# Reading a minibinder interface with a DUF2911 protein

The target is a DUF2911 domain-containing protein from Flavobacteriaceae.

Target sequence: MRKLKTSVRWASLFTLTILFSMCSLAQKSPYKSVKGKVADASIEITYNSPSMRGREIFGGLVTYDKVWRAGANMATTFTTDKDITVGGEKLSAGTYALFFVPSKGDWTVIFNSNHGRSGSSVEGLTLTEYDKENKSTDVLRVKASPKKASQAKEQLTYTITNDGFTMEWANVALPVAID

Starting binder sequence: DEKKEHFEKIIKKLEKIIKMLESGKLDKMSLEELKKVSKYHLKLYEDFSKNFKDFKAMERFTEVMDTIDDLIEKKQ

Computed backbone of the complex, before any changes:
């Protein structure tokens, strides 16, 4: 018992020390975590936050009518500790990969139980192509209406509000309702 | 326990990649060798992301991935 606890603590300290010594690594798209409560559920969104860097985002870097990883590097994750309603549809407690399909109209919001994967596994696929290998783990697809922001947001940002969560990047704000 | 051993094994593998970065070994690799390291790192990143919630480690996985990607870009 005591030997096991000491071993875990010693390994943790060693790991922290090594991780701490690498302070000058590149960080193009910082890893972020945002947490909040909605409808008595605790929600967490984790993501890598890319910057515009003078690029055209929606309609350029991010193609309309193709699946988008909603972040950078690893797929964005959405975690809820309780069953919730998203866009009028039920989502069970759990952790999901979060994807979008941007559109000039309403966007599709995808929750997929196969999380912990590179976003490159889905980025740029049509829904037809995506379905071939990903539909069996799709838990939920809902529509959300994007709003045009008056001021561009340089870094992709997720916020959790009393009514759900919002993705903001460039000139787009996409609120997704949660009950 | 098995979860602790899994965590430690992944972190040790990440530390080896970090040591290769610190020593300049990755800088000297060919493009093909770097792509193999990138694939290996990505598998570790996915395994960790699927099984653990540790913000500091996830930050480090991200930083290492971005650094490897930069090295690959410079050689193309």

All structures and binding outcomes here are computer predictions, not measurements.

## Binder helix 1

The first candidate makes the substitutions E22I and V64L in the starting design, our initial reference. E22, on helix 1, grazes target S21 and M22, while V64, on helix 3, just reaches target L25. This binder is predicted to bind more weakly than the reference. No reliable bound structure emerges, so contacts cannot explain the loss or assign it to either substitution.

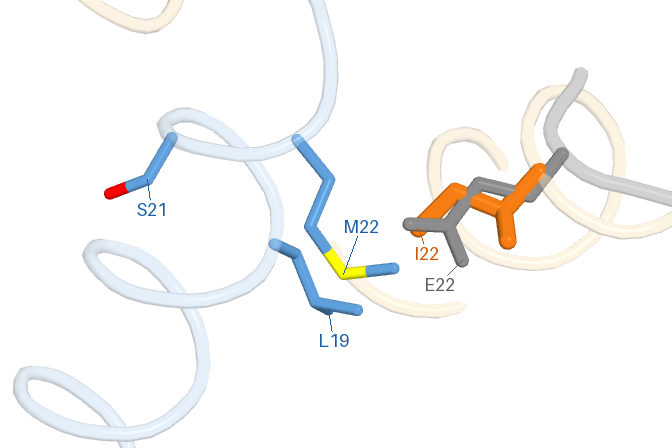
E22I near target L19, S21 and M22, with the old side chain in gray, the new one in orange and target residues in blue. Here and below, any dashes link polar atoms that lie close in one sampled model; some don't hold up in repeat predictions, and the text doesn't count them.

L14Y changes a helix 1 leucine that has no consistent contact with the target. With it, the modelled binder may well bind less avidly. Its placement is uncertain; one possibility is that the bulkier tyrosine disturbs the binder's own packing.

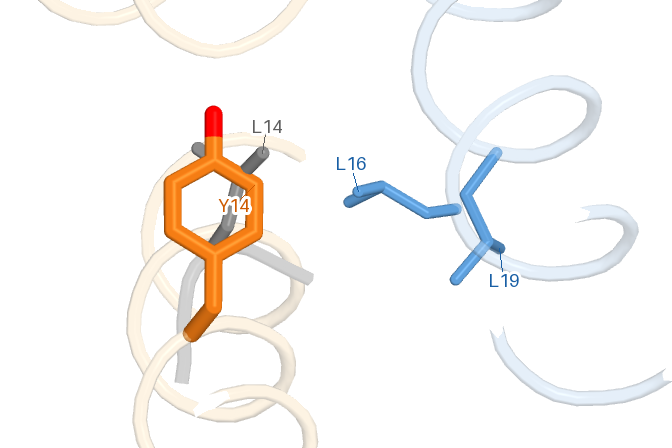
L14Y, shown with target L16 and L19.

K4S and E22F both fall on helix 1, where K4 has no regular target partner and E22 skims target S21 and M22. There is reason to expect that the pair leaves binding about the same, so the reference stays. S4 remains unengaged, while F22 rests against target L19. The binder shifts, bringing its R60 against target F20 and letting its E63 hydrogen-bond to target Q27. New contacts alone need not make a better design.

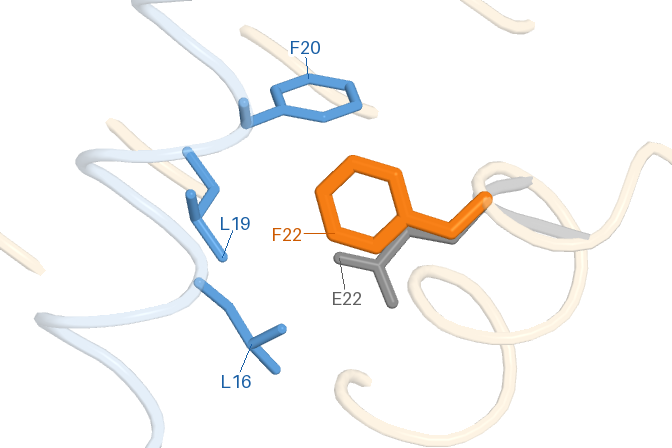
E22F near target L16, L19 and F20, with the old binder superimposed on the new pose.

## Binder helix 3 and the target stretch from L25 to S33

The next candidate pairs L21I on helix 1 with E63S on helix 3. L21 brushes target L25, and E63 lies against target L25 and Q27. The pair seems to enhance predicted affinity, and this design becomes the reference. I21 makes no lasting contact, S63 only grazes the glutamate's former partners, and binder K50 loses its hydrogen bonds to target N114 and H115. These contacts do not explain the gain, though removing a charge beside a leucine might help.

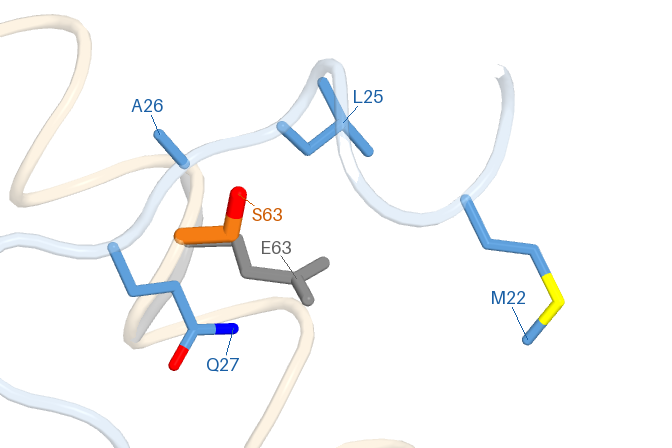
E63S beside target M22, L25, A26 and Q27.

M58L alters the helix 3 methionine that leans on Y31, in a target strand. This candidate is computed to bind far more weakly than the reference and has no dependable placement. Both side chains are hydrophobic, so shape probably matters: flexible methionine may fit against the ring in a way branched leucine cannot.

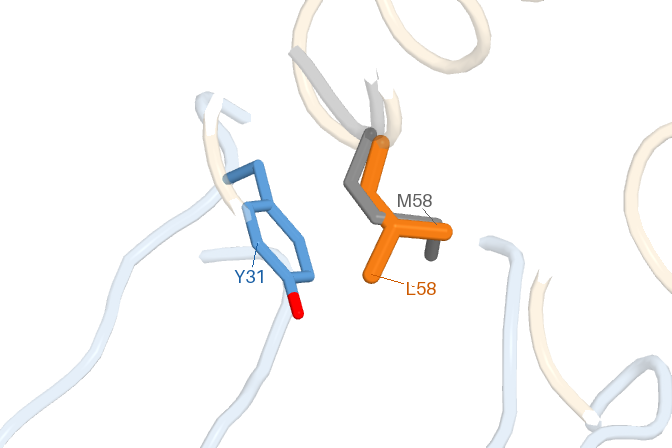
M58L and target Y31, with the variant superimposed on the earlier design's pose.

M58Q comes together with D70E, further along helix 3. M58 contacts target Y31, and D70 forms a salt bridge with target K28. With both substitutions, the modelled binder may well hold the target less tightly. The new contacts are unresolved. Glutamine puts a polar amide where methionine meets the ring, and glutamate lengthens the reach of the charge; either could be responsible.

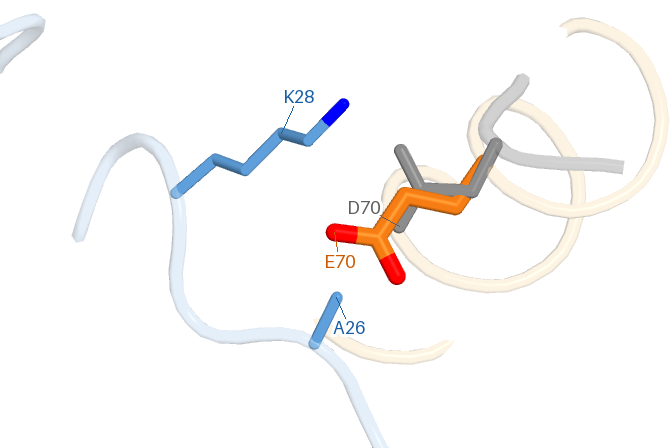
D70E near target A26 and K28.

T62S removes a methyl group from a helix 3 residue that hydrogen-bonds to target N48. There is reason to expect stronger binding, and S62 is carried forward. Serine keeps the bond to N48, so the contacts offer no direct explanation. Perhaps the smaller side chain presents its hydroxyl with less crowding.

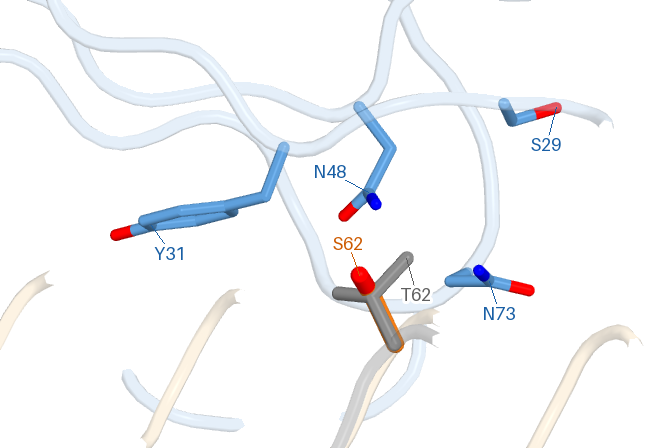
T62S among target S29, Y31, N48 and N73, with the old binder overlaid on the new pose.

F55P replaces the helix 3 phenylalanine lying across target strand residues Y31, K32 and S33. It seems to diminish predicted affinity greatly, leaving no trustworthy bound arrangement. Proline probably cannot cover the strand as a broad aromatic ring does, and it may also distort the binder's backbone.

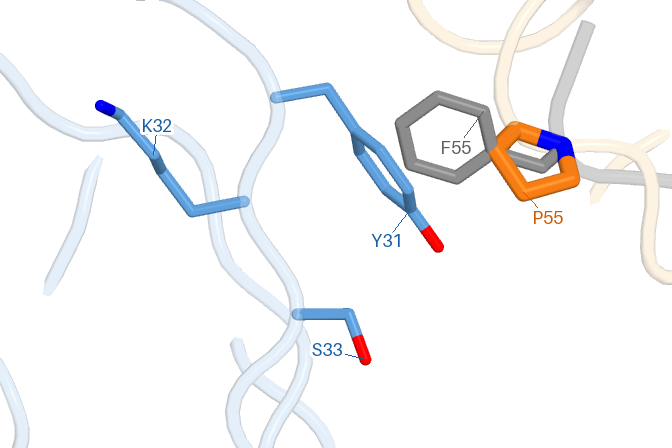
F55P beside target Y31, K32 and S33.

Next come K4F and M58Y. In the current reference, K4 on helix 1 rests against target W10, and M58 against target Y31. Binding is predicted to be much weaker, and the complex cannot be modelled with confidence. The two effects are not separable, but an oversized tyrosine would fit the idea that position 58 is sensitive to shape.

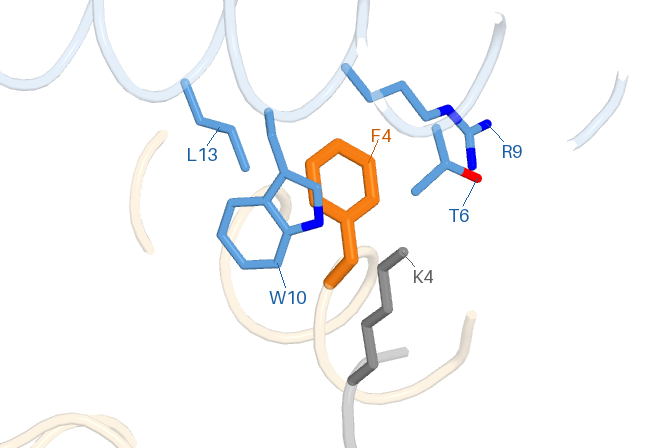
K4F near target T6, R9, W10 and L13.

## Binder helix 2 and the target loop around G116

K50G strips the side chain from a helix 2 lysine that sits against target G116. With this substitution, the modelled binder may well bind less avidly. Glycine has no stable partner, and the binder moves. Its L42, E46 and F55 lose contact with target S118, R117 and K32, respectively. In exchange, E46 meets target S118, S49 meets target M74, and the F52 backbone hydrogen-bonds to target Y31. Lysine may help seat the helix on this loop, and glycine also tends to destabilize helices.

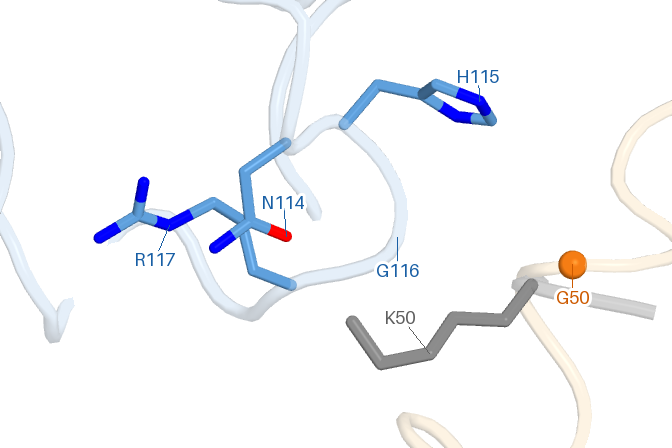
K50G beside target N114, H115, G116 and R117.

E46L on helix 2 is combined with R60K on helix 3. E46 touches target M74 and R117 and hydrogen-bonds to the backbone of target S118; R60 touches target F14 and I18 and hydrogen-bonds to target S21. There is reason to expect far weaker binding, and no clear binding geometry emerges. Leucine's side chain cannot hydrogen-bond, and lysine lacks arginine's broad, flat tip, so either could contribute.

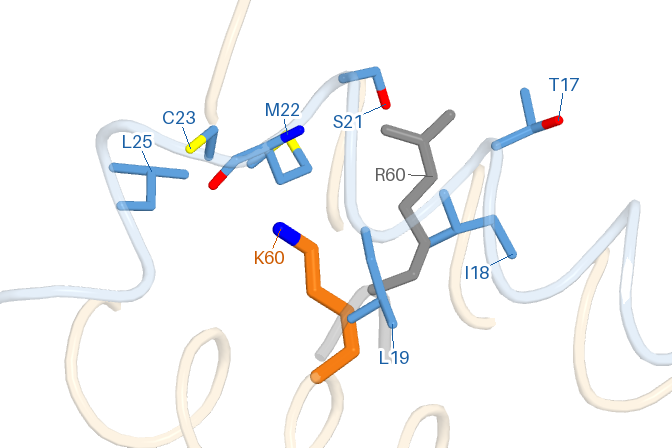
R60K with nearby target residues, including I18, S21 and M22.

## The target surface around Y31, N48 and M74

F55L and S62Q both alter helix 3, where F55 covers target Y31 through S33 and S62 hydrogen-bonds to target N48. Together they seem to reduce predicted affinity sharply, with no reliable structure to inspect. Losing the ring could weaken packing and enlarging position 62 could crowd the interface, but neither is tested alone.

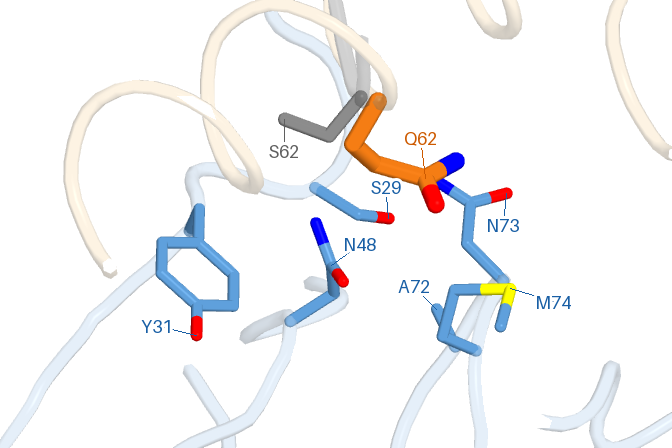
S62Q near target Y31, N48, N73 and M74, with the variant overlaid on the earlier design's pose.

F55Y adds a hydroxyl to the ring that spans target Y31, K32 and S33. This binder is predicted to bind more weakly than the reference. Yet tyrosine keeps those contacts and adds a hydrogen bond to the backbone of target Y31. Removing water from the hydroxyl may cost more than the new bond repays.

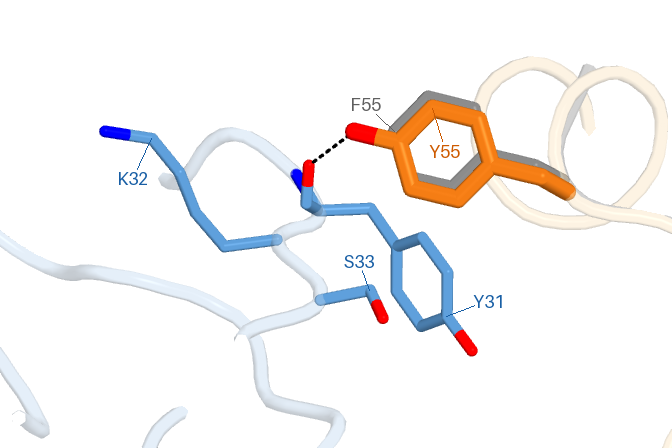
F55Y beside target Y31, K32 and S33.

Y45T shrinks a helix 2 residue that presses against target loop residues N73 and M74. With threonine here, the modelled binder may well bind more avidly, and it becomes the reference. T45 retains only the M74 contact. A plausible reading is that a compact side chain lets the helix settle more comfortably against the loop.

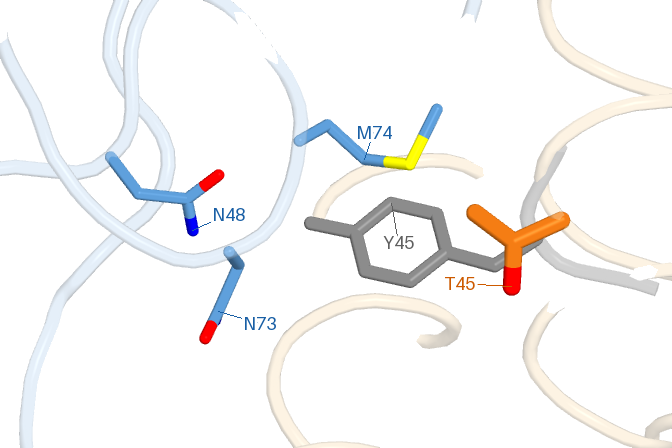
Y45T near target N48, N73 and M74.

I21L restores leucine on helix 1, alongside D66Q on helix 3. I21 now touches target L25. D66 lies against target A26 and K28 and hydrogen-bonds to target N73 and the backbone of target K28 and S29. The pair seems to enhance predicted affinity, and both are kept. L21 has no persistent contact, while Q66 preserves the backbone bonds, gives up N73 and rests against target Q27 and S29. Elsewhere, binder K53 gains a hydrogen bond to target T79, S62 meets target Y31 and M65 meets target M74, while T67 loses its bond to target A26. A longer, neutral amide may suit this loop, although its effect is not isolated.

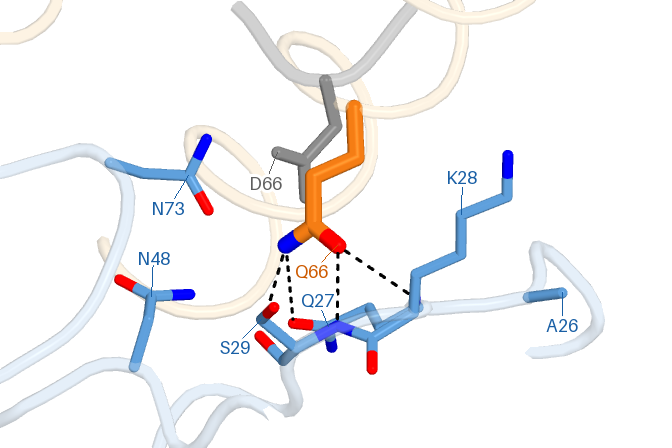
D66Q among target Q27, K28, S29 and N73.

## The interface as a whole

The best design carries Y45T, T62S, E63S and D66Q. It is predicted to bind far better than the start, and its interface is modelled with confidence.

Final binder sequence: DEKKEHFEKIIKKLEKIIKMLESGKLDKMSLEELKKVSKYHLKLTEDFSKNFKDFKAMERFSSVMQTIDDLIEKKQ

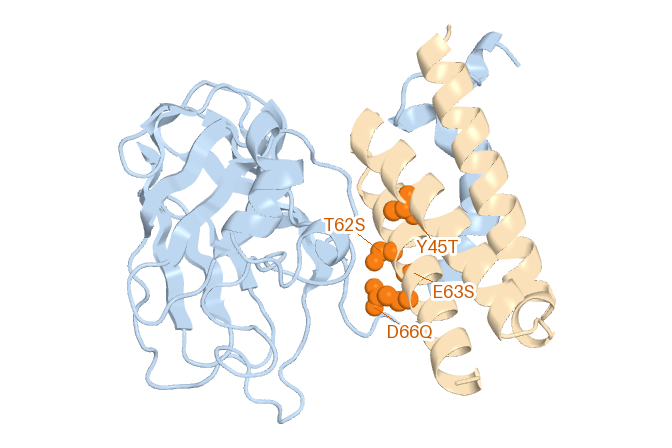
The final complex, with the target in pale blue, the binder in pale orange and side chains that differ from the start as orange spheres.

The predictions favor an interface carried by binder helices 2 and 3. Against the target's Y31 strand, they prefer phenylalanine at 55 and methionine at 58; even tyrosine and leucine, respectively, fare worse. They favor small hydroxyl-bearing side chains nearby: serine at 62 facing target N48, and threonine at 45 facing target M74. At the target's G116 loop, lysine at 50 is preferred to glycine.

Paired substitutions give less direct support for glutamate at 46, arginine at 60, serine at 63 and glutamine at 66. The final model also retains salt bridges from binder D70 and E73 to target K28, and from binder K53 to target E44, though their individual value is untested.

The predictions argue against proline at 55 and tyrosine at 14, and more tentatively against a long side chain at 62. Above all, they caution against assuming that a similar side chain is harmless, or an extra hydrogen bond helpful, beside target Y31.